# Editing an antibody against a plasmid stabilization protein

The starting design is an antibody Fv whose heavy chain (HC) and light chain (LC) lie against a helix and a nearby strand of a Methylococcaceae plasmid stabilization system protein, possibly just one domain of it. All structures and binding effects here are computed, not measured.

Target: MKFYFHPQAREELEQAIQFYKSQQAGLEKRFLEAVDDAITRVCRNPLIYRKIDESARKCRLLHFPYAVIFRLASEQIEIVAIMHIRRQPDYWKNRK

Starting design: VH: EVQLVESGGGLVQPGGSLRLSCAASEFNFDNYGMSWVRQAPGKGLEWVSVITIKGKTYYADSVKGRFTISRDNSKNTLYLQMNSLRAEDTGVYYCARNLSTILKYWGQGTLVTVSS VL: DIQMTQSPSSLSASVGDRVTITCQASQDVGTNVNWYQQKPGKAPKLLIFDASWLRTGVPSRFSASGSGTDFTFTISSLQPEDIATYYCHQANSIPRTFGQGTRLEIK

Predicted complex (target, then binder):
């Protein structure tokens, strides 16, 4: 299944990458693999992830305190946020 | 699933040219860097080239000046233009999608044979 | 260019054996080493990245370690499906470079 990033989700991904790179060389690569794994799981079977509002669903990353927030529309996945789990749960709600 | 399908391989004489294509699907092609890796028959893997998200290109010394990597984001396609081909360029050419500096997803390859 | 020297070039082992492959970089590459498995007629598969981290879904019998110039890849208990050629790969510097490969066979 095809996916795309909302621009603000892409910005969040880049911010997290820079954060982990600054903490330890190589850690950003581990984070990226966890994000890619989560997106792969979402694209394979998006419906196993429960809705968290009218349209959005959440998939947690392995090993990192982040989740992929996504919407399913017309055989496509929109990545709405790369959300740190300690943020307000709905700050992304108006992204479209 | 991420899919990468190479094409454009074939038999060519030394000094000739070929253009390889890699059709990408099931992901947003323009969000990723892409690489070419080749393998001569019975030999090991050799990194050939990379193109970044912003279009910056890098090459192995063995191909620099003869090969040009490019991408068409509107067609989700990676290219390798190979000029002045030599016998030592013979091999299977794989495209791969970068995850940072990691080659996580690979195509199945296309064979290039450079022979008189 | 950074050379990656892999040892041995080939080996035979029995099912259940511990298998060790080494890779030496000609310059310091930090932890920027990946390990790939290639079965005959197939594209390579990533097993391990950043010197020691298993790709999700890779069996735990595979492990690796190292930093700087000396790297080790281990299969703790060889299985029949592990017949392949294994490559180390440095991603610290352009051009990226692979080791020459280790062909692993079952006795």
């Amino acid at each position: 299944m095809k996916f795309y990033f909302h621009p603000q989700a892409r910005e969040e991904l880049e911010q997290a990458i820079q954060f982990y790179k600054s903490q330890q060389a190589g850690l950003e690569k581990r984070f990226l693999e966890a994000v890619d794994d989560a997106i792969t799981r979402v694209c394979r079977n998006p419906l196993i992830y429960r809705k968290i509002d009218e349209s959005a669903r959440k998939c947690r990353l392995l090993h990192f305190p982040y989740a992929v927030i996504f919407r399913l529309a017309s055989e496509q996945i929109e990545i709405v946020a790369i959300m740190h789990i300690r943020r307000q749960p709905d700050y992304w709600k108006n992204r479209k | 699933e991420v899919q990468l399908v190479e094409s454009g391989g074939g038999l060519v004489q030394p000094g000739g040219s070929l253009r390889l294509s890699c059709a990408a699907s099931e992901f947003n092609f323009d969000n990723y860097g892409m690489s070419w890796v080749r393998q001569a028959p019975g030999k090991g893997l050799e990194w050939v080239s990379v193109i970044t998200i912003k279009g910056k290109t890098y090459y192995a010394d063995s191909v620099k000046g003869r090969f040009t990597i490019s991408r068409d984001n509107s067609k989700n396609t990676l290219y390798l233009q190979m000029n002045s081909l030599r016998a030592e360029d013979t091999g299977v050419y794989y495209c791969a999608r970068n995850l940072s500096t990691i080659l996580k997803y690979w195509g199945q390859g296309t064979l290039v044979t450079v022979s008189s | 260019d950074i050379q990656m020297t892999q040892s041995p070039s080939s080996l035979s082992a029995s099912v259940g054996d511990r298998v060790t492959i080494t890779c030496q970089a000609s310059q310091d590459v930090g932890t920027n080493v990946n390990w790939y498995q290639q079965k005959p007629g197939k594209a390579p598969k990533l097993l391990i990245f950043d010197a020691s981290w298993l790709r999700t879904g890779v069996p735990s019998r595979f492990s690796a370690s190292g930093s700087g110039t000396d790297f080790t890849f281990t299969i703790s208990s060889l299985q029949p499906e592990d017949i392949a050629t294994y490559y180390c790969h440095q991603a610290n510097s352009i051009p990226r470079t692979f080791g020459q490969g280790t062909r692993l066979e079952i006795k």

Numbering runs sequentially along each chain, without an antibody numbering scheme. CDR-H1 meets the target's Met1, Phe3, Tyr4 and Arg10. CDR-H3 and the LC share the helix, which presents basic Lys29 and Arg30, nonpolar Leu32, and acidic Glu33, Asp36 and Asp37. Each round edits the template, meaning the best design so far.

## Round 1

Could HC p.Ile102Glu strengthen predicted binding?

Result: No, it is predicted to reduce binding. In CDR-H3, isoleucine only grazes the target's Lys29. Glutamate lands near the target's Glu33, where like charges probably repel, and LC Thr56 loses its hydrogen bond to that residue.

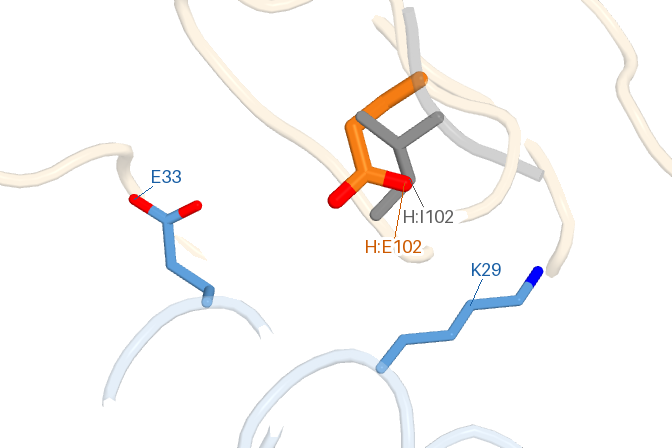
HC p.Ile102Glu beside target Lys29 and Glu33, with the old side chain gray, the new one orange and target residues blue. Only one of the repeated predictions is pictured each time, with dashes for its possible hydrogen bonds; the text counts only contacts that most of the models share.

## Round 2

How does LC p.Phe49Arg fare against the template?

Result: It fares far worse in the prediction. The framework phenylalanine rests against the target's Lys29, Arg30 and Glu33. With arginine, the antibody cannot be placed reliably. A positive charge beside two basic residues is a plausible cause.

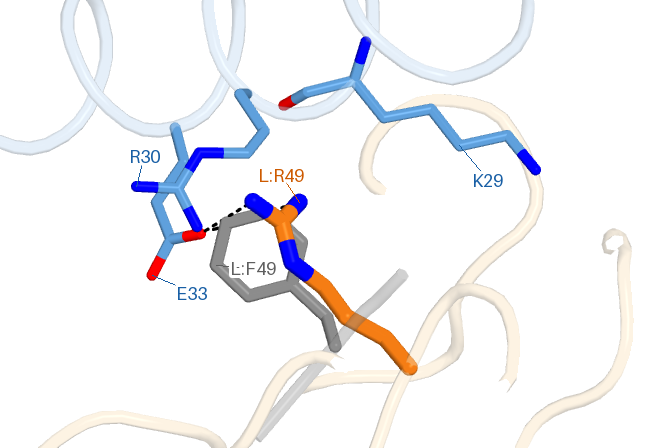
LC p.Phe49Arg with target Lys29, Arg30 and Glu33.

## Round 3

Does HC p.Thr101Tyr enhance modelled binding?

Result: No, predicted binding falls. This CDR-H3 threonine hydrogen-bonds to the target's Lys29, whereas tyrosine finds no lasting partner. HC Tyr32 trades packing on target Phe3 for a hydrogen bond to Asp36, while HC Tyr105 and LC Thr56 lose hydrogen bonds. The larger ring seems to unsettle the interface.

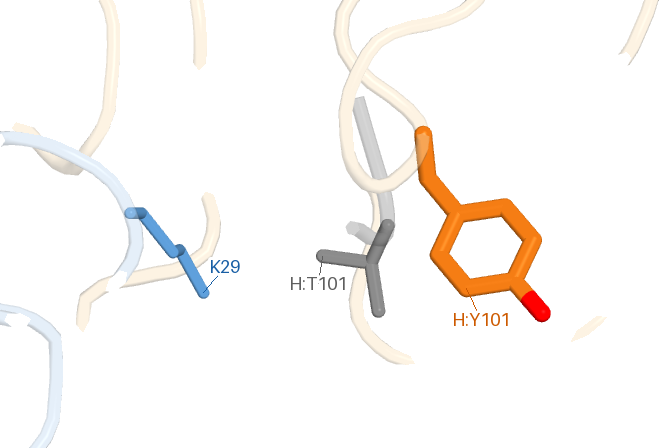
HC p.Thr101Tyr with target Lys29.

## Round 4

Is HC p.Asn28Tyr with HC p.Leu99Trp bad news for binding?

Result: Yes, modelled binding suffers. In CDR-H1, asparagine hydrogen-bonds to the target backbone at Phe3 and Tyr4. Tyrosine instead lies along Lys2, Phe3 and Tyr4 and hydrogen-bonds to Gln76.

In CDR-H3, leucine nestles against the target's Leu32, Glu33 and Asp36. Tryptophan adds a hydrogen bond to the Leu32 backbone but gives up Glu33, and HC Tyr105 and LC Thr56 again lose hydrogen bonds. This round cannot separate the two edits.

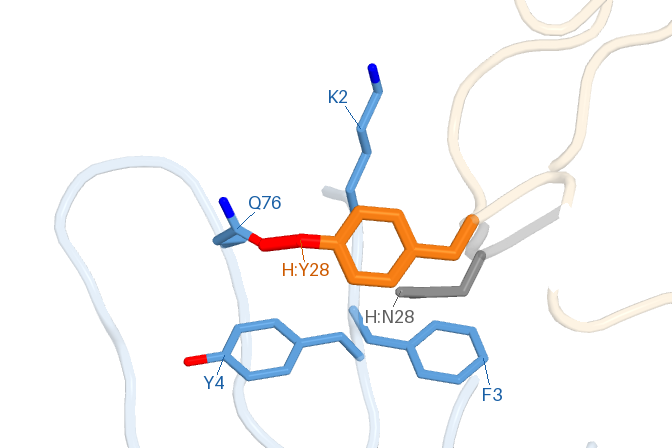
HC p.Asn28Tyr with target Lys2, Phe3, Tyr4 and Gln76.

## Round 5

Could HC p.Ser100Met with LC p.Ser52Trp boost computed affinity?

Result: No, affinity is expected to drop. Both serines sit at the fringe of the interface. The CDR-H3 methionine now presses on the target's Glu28, Lys29 and Leu32, and the CDR-L2 tryptophan on Arg30. The added contacts do not explain the decline.

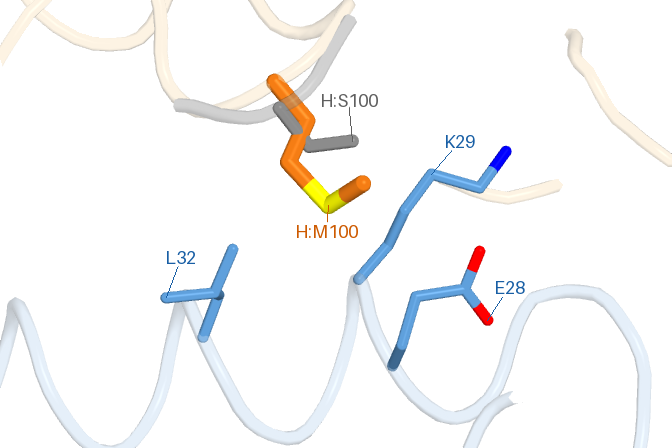
HC p.Ser100Met with target Glu28, Lys29 and Leu32.

## Round 6

How does HC p.Leu99Phe with LC p.Thr56Ser compare with the template?

Result: It is predicted to fare far worse, and no dependable pose emerges. A rigid ring may fit poorly in leucine's place on the helix. In CDR-L2, serine lacks the methyl group of a threonine that hydrogen-bonds to target Glu33 and touches Asp37. Either edit could be responsible.

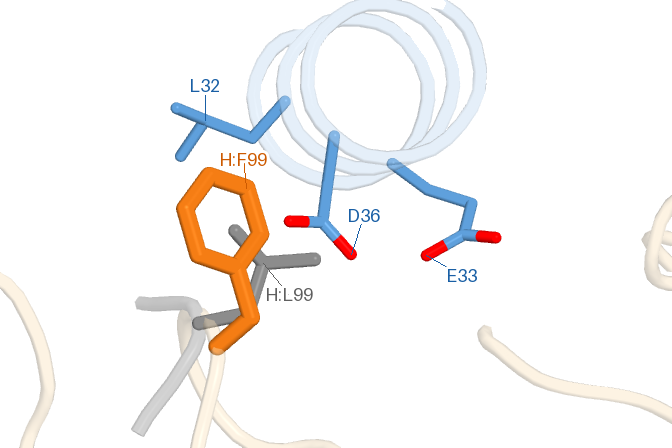
HC p.Leu99Phe with target Leu32, Glu33 and Asp36.

## Round 7

Does HC p.Leu99Pro improve predicted binding?

Result: No, computed binding drops sharply, and the antibody's placement becomes uncertain. Proline lacks leucine's reach toward the target's Leu32, Glu33 and Asp36, and may also distort CDR-H3. This lone edit suggests that the position is sensitive to shape.

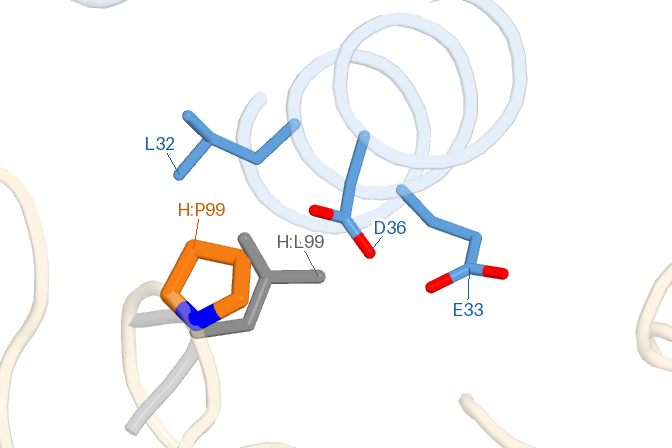
HC p.Leu99Pro with target Leu32, Glu33 and Asp36.

## Round 8

Is LC p.Ser52Thr bad news for binding?

Result: No, predicted binding stays about level. Both residues just brush the target's Arg30, so the extra methyl group probably has little to act on. The template stays.

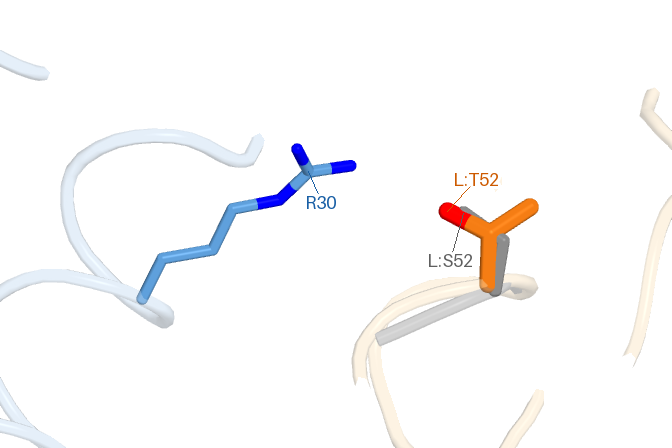
LC p.Ser52Thr with target Arg30.

## Round 9

Could HC p.Asn28Tyr with HC p.Asn31Gln strengthen modelled binding?

Result: Yes, it is predicted to, and both edits enter the template. Tyrosine again replaces backbone hydrogen bonds with broad packing on the target's Lys2, Phe3 and Tyr4 and a hydrogen bond to Gln76. Glutamine, also in CDR-H1, keeps asparagine's hydrogen bond to target Arg10. LC Thr56 loses its bond to Glu33 here too, so that loss alone need not sink a design.

The gain belongs to the pair, though it casts suspicion on the tryptophan in round 4.

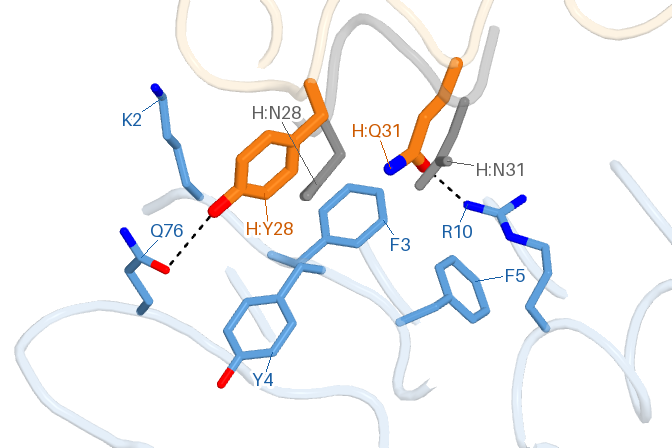
HC p.Asn28Tyr and p.Asn31Gln with target Lys2, Phe3, Tyr4, Phe5, Arg10 and Gln76.

## Round 10

How does LC p.Phe49Asn with LC p.Asp50Gln fare?

Result: It fares about equally in the model and is not kept. Asparagine exchanges the ring's packing for a hydrogen bond to target Glu33. The CDR-L2 aspartate touches target Gly26 and forms a salt bridge with Arg30, whereas glutamine packs against and hydrogen-bonds to Arg30 and Glu33.

The pose shifts: HC Ser100 picks up target Leu32 and Glu33, while HC Leu99, Thr101 and Lys104 shed contacts. Gains and losses apparently cancel.

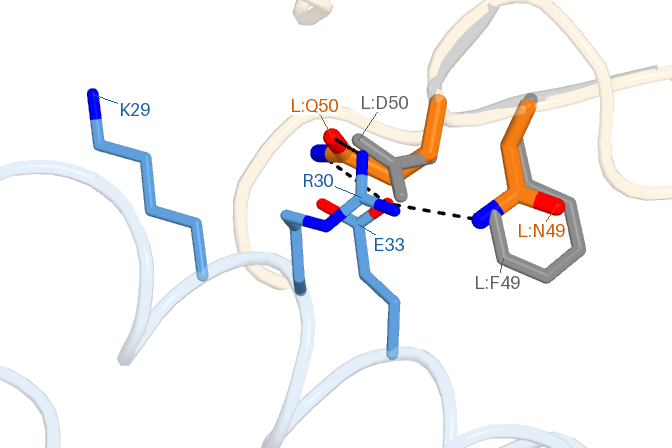
LC p.Phe49Asn and p.Asp50Gln with target Lys29, Arg30 and Glu33, the old binder laid onto the new pose.

## Round 11

Does LC p.Asp50Ser enhance computed binding?

Result: No, it is expected to weaken binding. Serine gives up the salt bridge to target Arg30 and only skims Gly26, Lys29 and Arg30. LC Phe49 also slips off Lys29. Unlike glutamine in round 10, serine seems too short to supply replacement contacts.

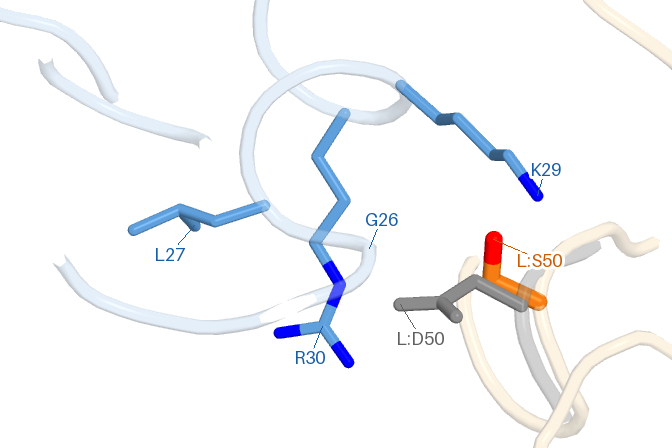
LC p.Asp50Ser with target Gly26, Leu27, Lys29 and Arg30.

## Round 12

Is LC p.Arg55Lys with LC p.Asn92Lys bad news for binding?

Result: No, good news: predicted binding rises, and both edits are kept. In CDR-L2, lysine settles against the target's Glu33, which arginine hardly reaches. Position 92, in CDR-L3, makes no stable contact before or after. Closer packing on an acidic residue may help, but neither edit is tested alone.

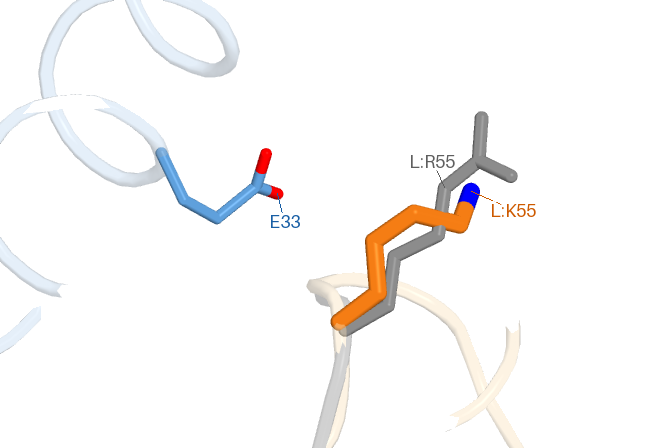
LC p.Arg55Lys with target Glu33.

## Round 13

Could HC p.Ser100Arg with LC p.Trp53Tyr boost predicted affinity?

Result: No, it is predicted to reduce affinity greatly. Arginine leans on the target's Leu32, which serine scarcely meets. In CDR-L2, tryptophan covers target Arg30 and His63, whereas tyrosine packs only on Arg30 and hydrogen-bonds to it.

LC Asp50 leaves target Gly26 and gains a salt bridge to Lys29, but HC Thr101 loses its bond to Lys29 and HC Tyr105 its packing on Asp36. A long side chain at HC 100 may crowd the loop, as round 5 also hints.

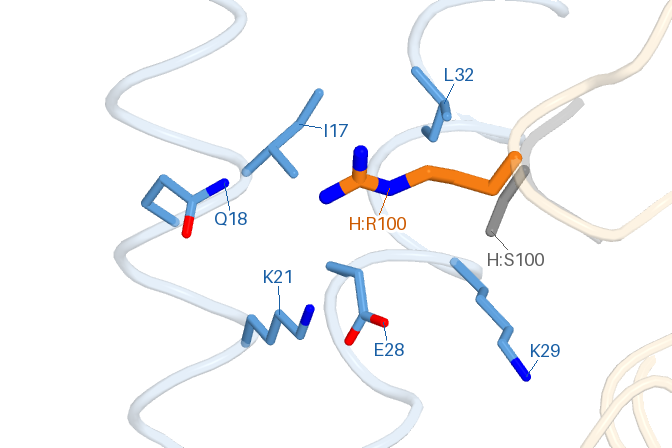
HC p.Ser100Arg with target Ile17, Gln18, Lys21, Glu28, Lys29 and Leu32.

## Round 14

How does LC p.Ala91Asp compare with the template?

Result: It fares better in the prediction and is carried forward. The CDR-L3 alanine has no regular partner, while aspartate forms a salt bridge with the target's Lys29. This lone edit most likely helps by placing a negative charge within the lysine's reach.

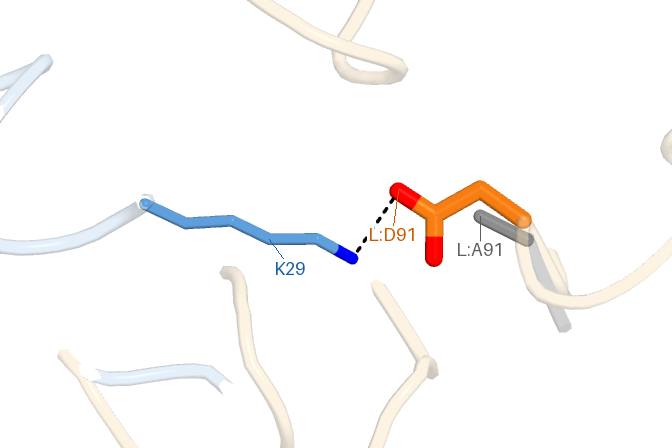
LC p.Ala91Asp with target Lys29.

## Round 15

Does HC p.Tyr32Phe with HC p.Leu99Glu improve predicted binding?

Result: No, modelled binding falls steeply. In CDR-H1, phenylalanine loses tyrosine's faint contact with target Phe3. Glutamate replaces leucine's packing with a negative charge beside target Asp36, the likelier problem. Elsewhere, HC Gln31 gains contact with Phe5, and LC Thr56 leaves Asp37 and gains a backbone hydrogen bond to Glu33.

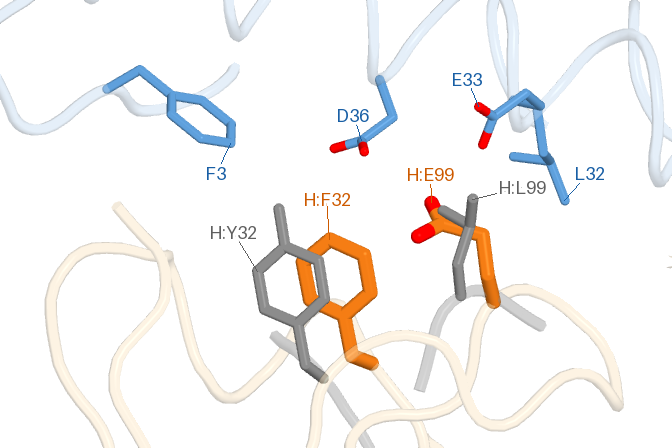
HC p.Leu99Glu and p.Tyr32Phe with target Phe3, Leu32, Glu33 and Asp36.

## Round 16

Is HC p.Phe29Val with LC p.Trp53Tyr bad news for binding?

Result: No, computed binding rises, and both edits stay. Tyrosine again trades target His63 for a hydrogen bond to Arg30. Neither residue at HC 29 holds the target, but nearby HC Glu26 gains contacts with Met1, Lys2 and Phe3, perhaps because valine lets CDR-H1 resettle. LC Asp50 loses its Arg30 salt bridge, and LC Thr56 its packing on Asp37.

Credit cannot be divided, but the outcome points toward arginine as the trouble in round 13.

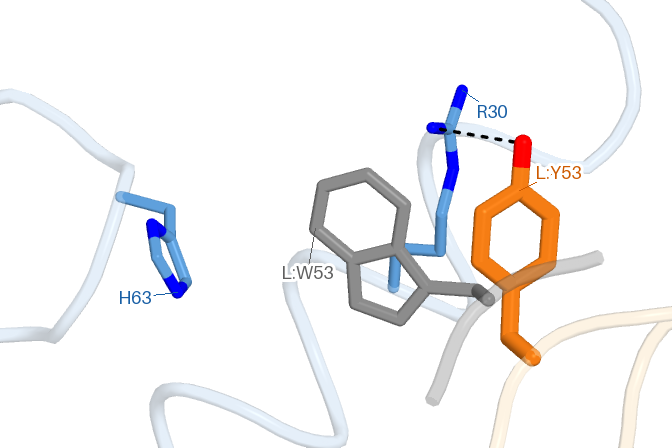
LC p.Trp53Tyr with target Arg30 and His63.

## What does this target want from a binder?

The best design comes from round 16, with a confidently modelled interface and far better predicted binding than the start. It carries HC p.Asn28Tyr, p.Phe29Val and p.Asn31Gln, plus LC p.Trp53Tyr, p.Arg55Lys, p.Ala91Asp and p.Asn92Lys.

Final design: VH: EVQLVESGGGLVQPGGSLRLSCAASEFYVDQYGMSWVRQAPGKGLEWVSVITIKGKTYYADSVKGRFTISRDNSKNTLYLQMNSLRAEDTGVYYCARNLSTILKYWGQGTLVTVSS VL: DIQMTQSPSSLSASVGDRVTITCQASQDVGTNVNWYQQKPGKAPKLLIFDASYLKTGVPSRFSASGSGTDFTFTISSLQPEDIATYYCHQDKSIPRTFGQGTRLEIK

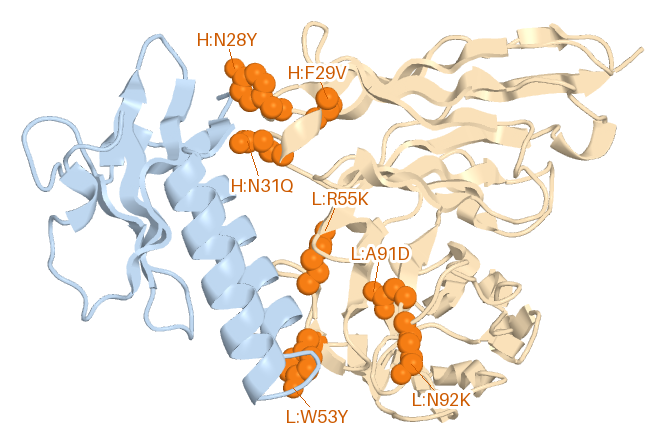
The whole final complex, with the target pale blue, the binder pale orange and side chains that differ from the start as orange spheres.

Along the target's N-terminal strand, the predictions favor aromatic packing from HC Phe27, Tyr28 and Tyr32, flanked by hydrogen bonds from HC Glu26 and Gln31.

On the helix, they favor matched charges: HC Arg97 and Lys104 at the acidic Glu33 and Asp36 patch, and LC Asp91 at Lys29. HC Tyr105 and LC Asn32, Tyr53 and Thr56 supply hydrogen bonds. Between these charges, HC 99 prefers leucine, since every design replacing it fares worse. LC Phe49 and Asp50 cover the basic patch, although a pair of amides does about as well.

The predictions disfavor acids near target Glu33 or Asp36, arginine at LC 49, serine at LC 50, a large ring at HC 101 and, less certainly, long side chains at HC 100.